How can a small helical protein grip a surface that mixes positive charge with greasy patches? The site on this target, a STAS domain-containing protein from Actinomycetota, sets arginines beside leucines, tyrosines and a proline-rich loop. Charged groups need water or polar partners, while nonpolar groups favor burial.

The target sequence is: MTSPVRACTSEPNGLDVAVQEDIVVLTLRGHLDAAVGDAVAAATEQAVTQQARRLDIDLREVSSFTVEGAAALRTCRSRAAGLREGLHYRTGRGPGRNALLAAYPPAAPEG

The starting binder, with two helices, is: NSQESYDERVDRKMDKLFDRFDRLMDRAESLEEAIASSKSSSEKKRLAKKLRRVYIQMRKVMSKLAKLVAQ

In silico complex, binder last:
Amino acid sequence: MTSPVRACTSEPNGLDVAVQEDIVVLTLRGHLDAAVGDAVAAATEQAVTQQARRLDIDLREVSSFTVEGAAALRTCRSRAAGLREGLHYRTGRGPGRNALLAAYPPAAPEG
Amino acid sequence: NSQESYDERVDRKMDKLFDRFDRLMDRAESLEEAIASSKSSSEKKRLAKKLRRVYIQMRKVMSKLAKLVAQ
């Protein structure tokens, strides 16, 4: 008869997953941190397991990011590389483009 | 609606550049593995020269991506 604490009922983690004609669409909104990155990675693994035709990641509503969150974007591309049409980003002109660039390390030249 | 088409065109260019970067990264990883497993000093040197060229190409791709983001 106790009312439980509602710690586990929170708003979405900033990730929406949709399936449109065997394309999985991940829409990220707000702050892209490590927790959101983990959720994106889990959704990507599910898309790969279900053999989606393509994975789309929509970053147009991203407002900020951490290095850890951004790193997930490259990891997801690597995981989705085997899909028939691979992975496509939708970036816009906001922080999502910068998060995507931050996901890719500089080349490691020895010069 | 041509502005939306322009943004889609930029996204498509970025997708192709990321695809190229990923292929170059795969090649670099293969070369790194071959270098690590080689028992020949001359073979390691040959592979290292190939790897350096791959890293140069990767830097060029990242430069193009950075320019697209900045526009």

All structures and outcomes here come from computation, not laboratory measurement. Each variant is compared with the parent, the best design so far, and its mutations carry forward only if it becomes the new parent. Mutations are always in the binder.

Problem: What does F21M/Y55F, with a mutation in each helix, do?

Solution: Computed binding stays about level. M21 rests on target Y104 as F21 did. F55 gives up the tyrosine's contacts with target A108 and P109 and only grazes A107, suggesting that those contacts are dispensable here.

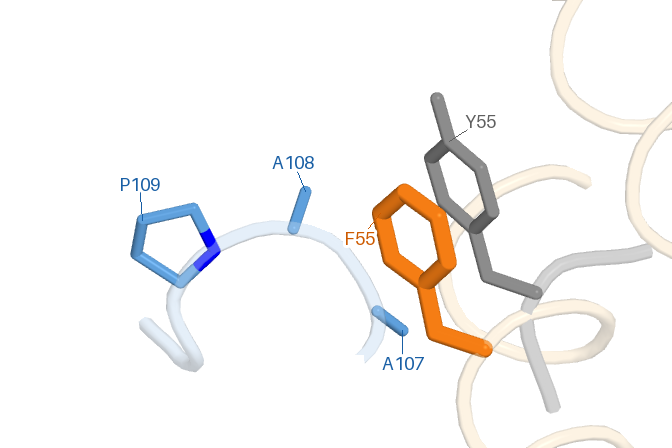
Y55F beside target A107, A108 and P109, with the old side chain gray, the new one orange and target residues blue. These views use one predicted model apiece and draw its polar contacts as dashes; the text counts only contacts that most of the models share.

Problem: How does M58F/M62F in helix 2 fare?

Solution: The modelled interface deteriorates. M58 skims target A107 and M62 lies against Y104 in the parent, but the variant cannot be placed reliably. Rigid rings may fit poorly where flexible chains sat, though either mutation could be responsible.

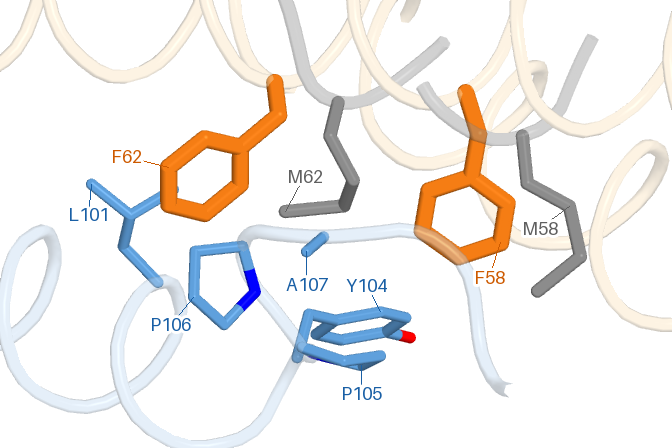
M58F/M62F with target L101 and Y104 through A107.

Problem: What follows from F21A in helix 1?

Solution: Predicted binding hardly changes. Alanine still touches target Y104, and binder D22 and M25 now lean on that tyrosine too, perhaps making up for the missing ring.

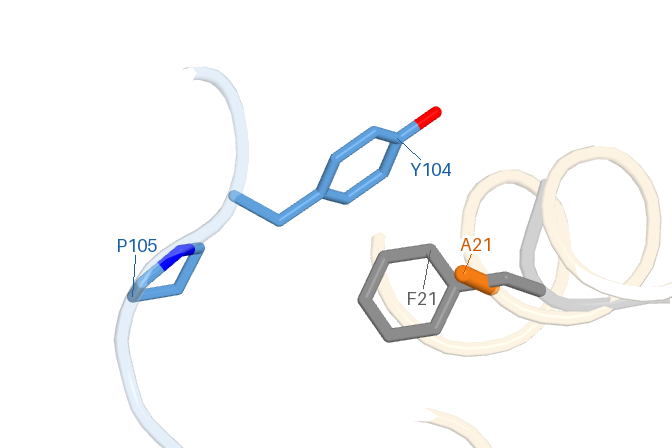
F21A with target Y104 and P105.

Problem: What about F18M, also in helix 1?

Solution: Computed binding goes up, making this the parent. Methionine keeps the phenylalanine's contacts with target R77, L100 and Y104 and also reaches Y89. Its flexible chain probably follows this uneven patch better than a flat ring.

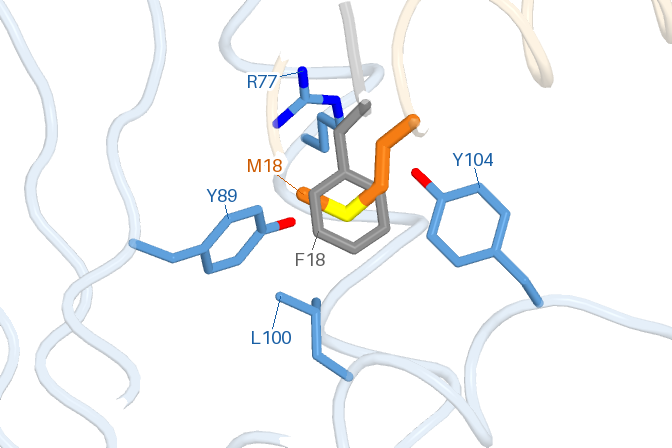
F18M among target R77, Y89, L100 and Y104.

Problem: What does D22V do to this parent?

Solution: It is predicted to impair binding severely. D22 forms salt bridges with target R74 and R77 and a hydrogen bond with Y104. Valine can make none of these, and no dependable binding position emerges, so this parent seems to rely on them.

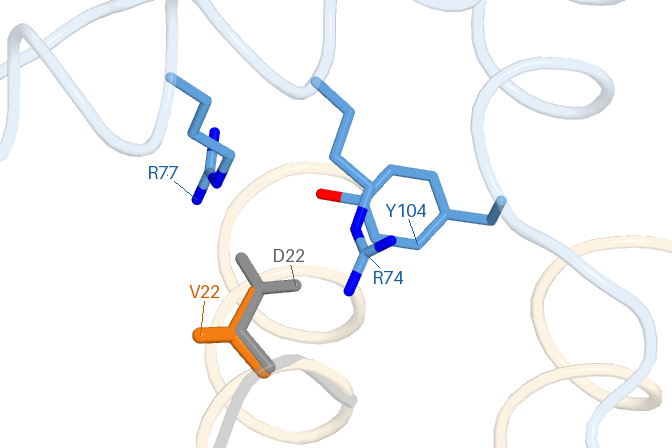
D22V laid onto the earlier design's pose, with target R74, R77 and Y104.

Problem: How does D19N/F21Q in helix 1 compare?

Solution: The modelled interface improves, and both mutations carry forward. N19 replaces a salt bridge to target R77 with a hydrogen bond. Q21 stays on Y104 but leaves P105, while binder M25 settles against both. Neither mutation can be credited separately.

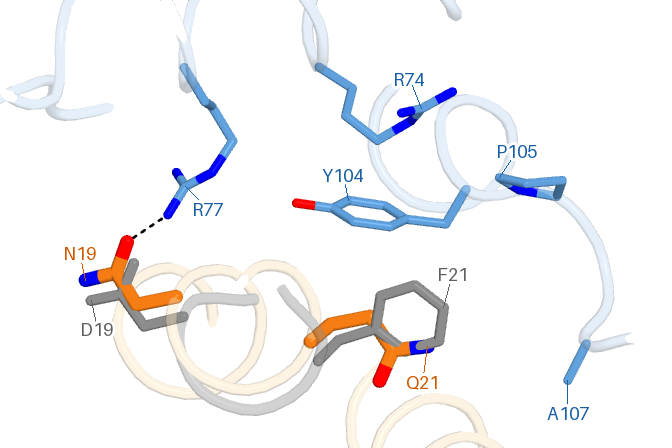
D19N/F21Q near target R74, R77, Y104 and P105.

Problem: What happens with D7E/M14I, early in helix 1?

Solution: This variant is expected to be a stronger binder and becomes the parent. E7 keeps the salt bridge to target R93 but loses the one to R97, and I14 touches R97 but no longer L100. These thinner contacts do not explain the gain.

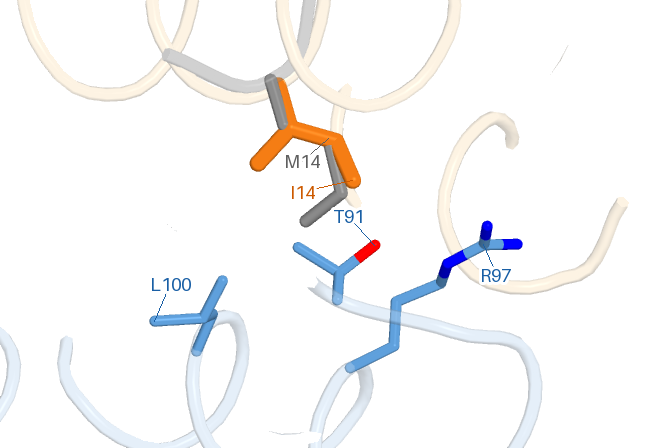
M14I with target T91, R97 and L100.

Problem: What is the effect of E7F/D11S in the same region?

Solution: Computed binding goes down sharply. The salt bridge from E7 to target R93 and the hydrogen bond from D11 to T91 vanish, and the binder docks differently, with F7 against P106 and S11 just brushing it. The acids likely help set its orientation.

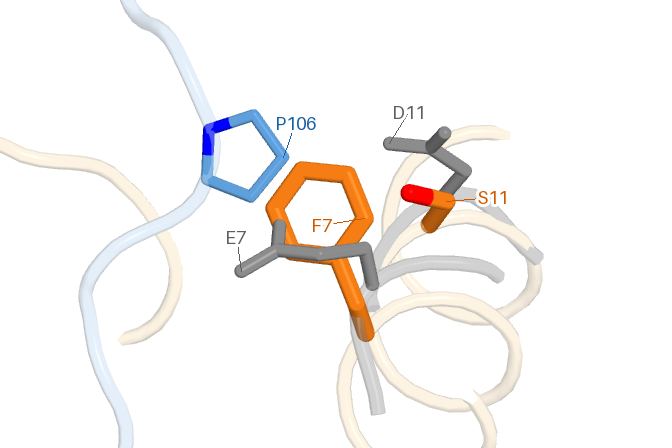
E7F/D11S near target P106, with the old binder laid onto the new pose.

Problem: How does R52L/R59L in helix 2 perform?

Solution: A weaker binder is expected. Position 52 has no lasting contact before or after, but R59 loses a salt bridge to target E110 and a hydrogen bond to the A108 backbone. Leucine offers neither, which may matter in this parent's pose.

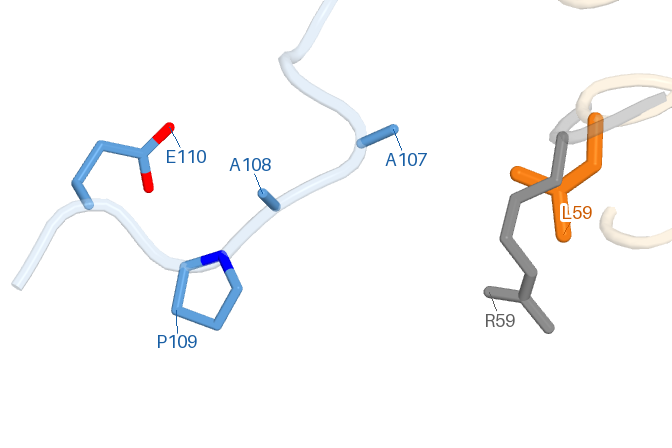
R59L beside target A107 through E110.

Problem: What comes of E7D/A66E, spanning both helices?

Solution: The pair is predicted to impair binding. D7 still pairs with target R93, and E66 touches L101 as alanine did. A charge beside that leucine may be costly, but the shorter acid at 7 could also contribute.

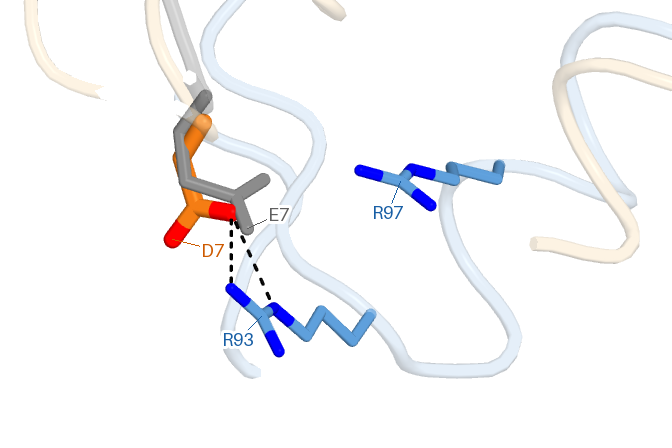
E7D with target R93 and R97.

Problem: What does M25F in helix 1 do?

Solution: The modelled interface deteriorates. The ring keeps methionine's contacts with target Y104 and P105 but loses R74, and binder D22 no longer nestles against Y104. The ring may sit awkwardly beside this aspartate.

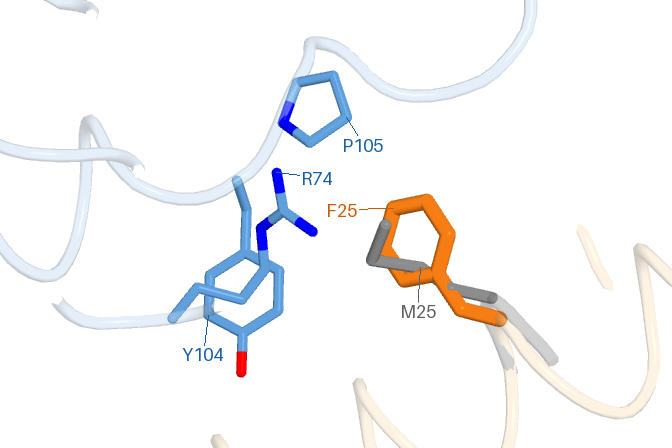
M25F with target R74, Y104 and P105.

Problem: And D22V/M25F together?

Solution: Computed binding goes up, giving a new parent. The binder shifts, and V22 trades the aspartate's polar bonds for nonpolar contact with target Y89, L100 and Y104, while F25 lies on Y104 and P105. Binder D11 now pairs with target R93, and D15 leaves R77 for the T91 backbone.

Each mutation was unfavorable alone, although D22V was tried on an earlier parent. Together they plausibly form a continuous greasy patch that suits the shifted position.

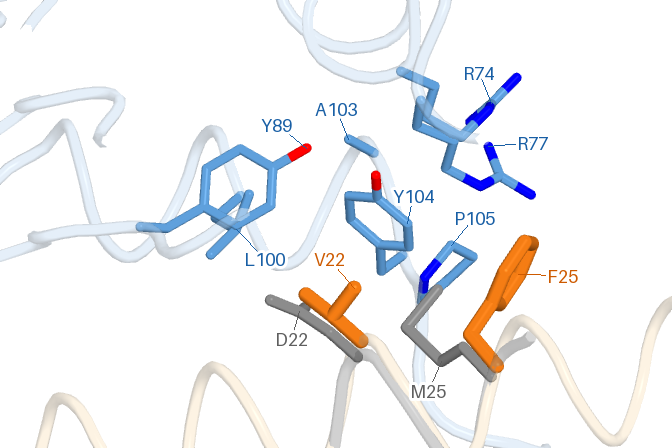
D22V/M25F with target R74, R77, Y89, L100, Y104 and P105, the old binder laid onto the new pose.

Problem: Where does V10W/D15L in helix 1 lead?

Solution: Predicted binding falls steeply, and the binder's placement becomes uncertain. In the parent, V10 touches target R93, while D15 forms a salt bridge with R90 and hydrogen bonds with T91. Tryptophan's bulk, leucine's lack of polar groups, or both may be responsible.

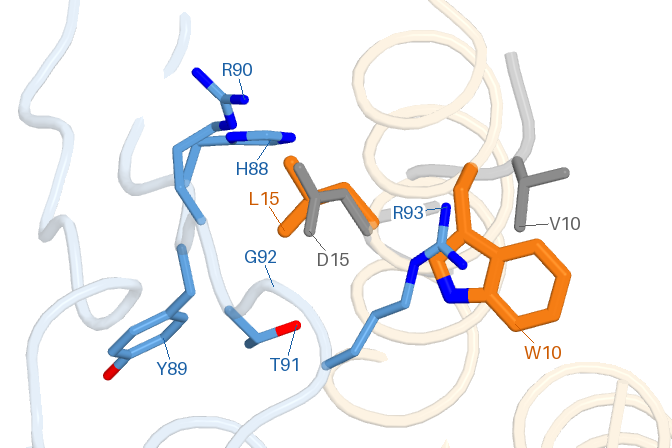
V10W/D15L laid onto the earlier design's pose, with target H88 through R93.

Problem: What about D15S by itself?

Solution: The modelled interface is about as good as before. Serine loses the salt bridge to target R90 but keeps a hydrogen bond to the T91 backbone, suggesting that a small polar group suffices.

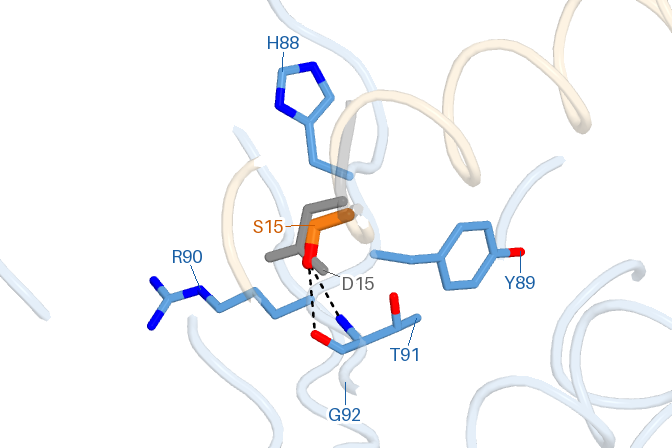
D15S beside target H88 through G92.

Problem: How does R59L alone affect this parent?

Solution: Computed binding is essentially unchanged. R59 now only skims target A107 through E110, so little is apparently lost when leucine makes no lasting contact. The parent differs from the one used for R52L/R59L, so this does not prove that R52L caused that decline.

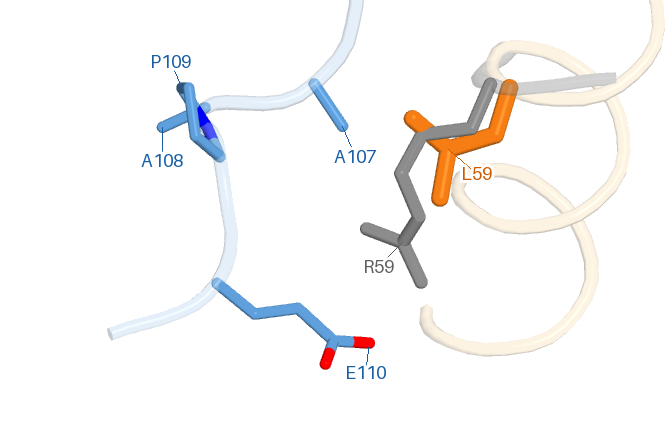
R59L with target A107 through E110.

Problem: What does Y55S/V69I in helix 2 bring?

Solution: Expected binding holds steady. S55 has less contact with target A107 than tyrosine did, while I69 lies more fully against R97 than valine did. The effects may be small or may cancel.

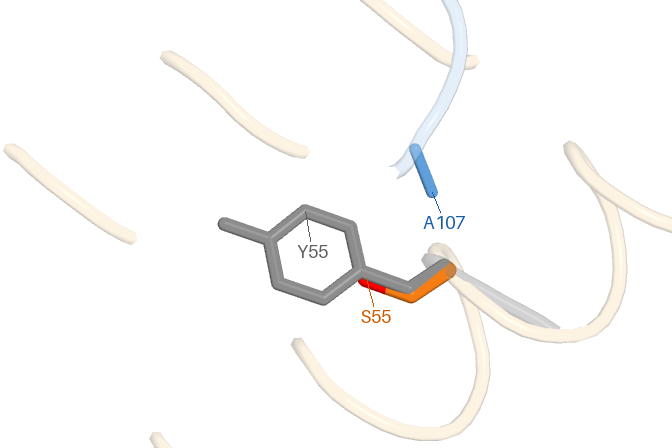
Y55S beside target A107.

Problem: How does V69D, near the end of helix 2, fare?

Solution: It is predicted to improve binding and is kept. Valine only grazes target R97, whereas aspartate forms a salt bridge with it, and binder E7 regains its bridge to R93. Matching the arginine's charge seems more useful than adding nonpolar bulk.

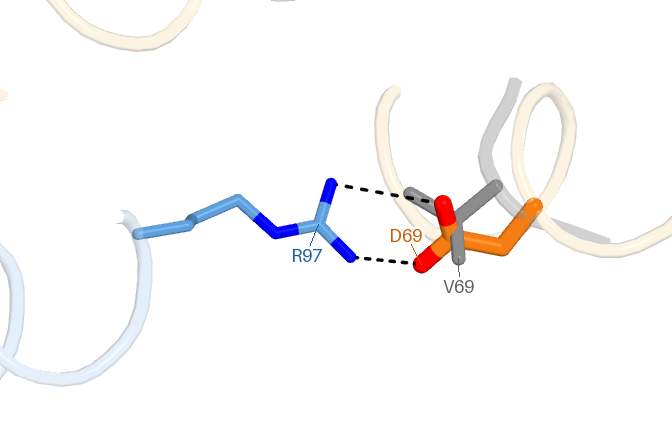
V69D with target R97.

The best design overall carries D7E/M14I/F18M/D19N/F21Q/D22V/M25F/V69D, and its predicted binding is far better than that of the start.

Its sequence is: NSQESYEERVDRKIDKLMNRQVRLFDRAESLEEAIASSKSSSEKKRLAKKLRRVYIQMRKVMSKLAKLDAQ

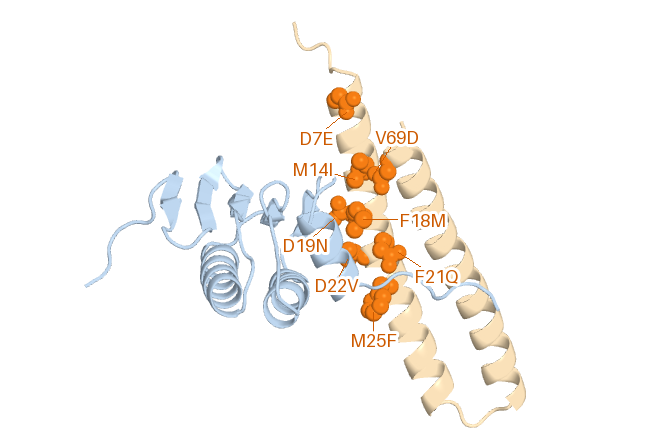
The whole final complex, target pale blue and binder pale orange, with side chains that differ from the start as orange spheres.

The predictions favor a nonpolar center on the binder: flexible M18 against target L100 and L101, with V22 and F25 introduced together to cover Y89, L100, Y104 and P105. Binder M58 and M62 lie along target P106 and its neighbors. Around this center, acids meet the target's arginines: E7 and D11 at R93, D69 at R97, and the unmutated D26 and E29 at R77 and R74. Polar side chains at binder 15 and 19 bond to the target's H88 to T91 stretch, while positions 21 and 55 tolerate varied side chains.

The predictions disfavor removing the acids at 7 and 11 together, paired rings at 58 and 62, V10W/D15L, R52L/R59L, and possibly a charge at 66. They also caution against judging positions 22 and 25 separately, since the preferred side chain at each appears to depend on its neighbor and on how the binder sits.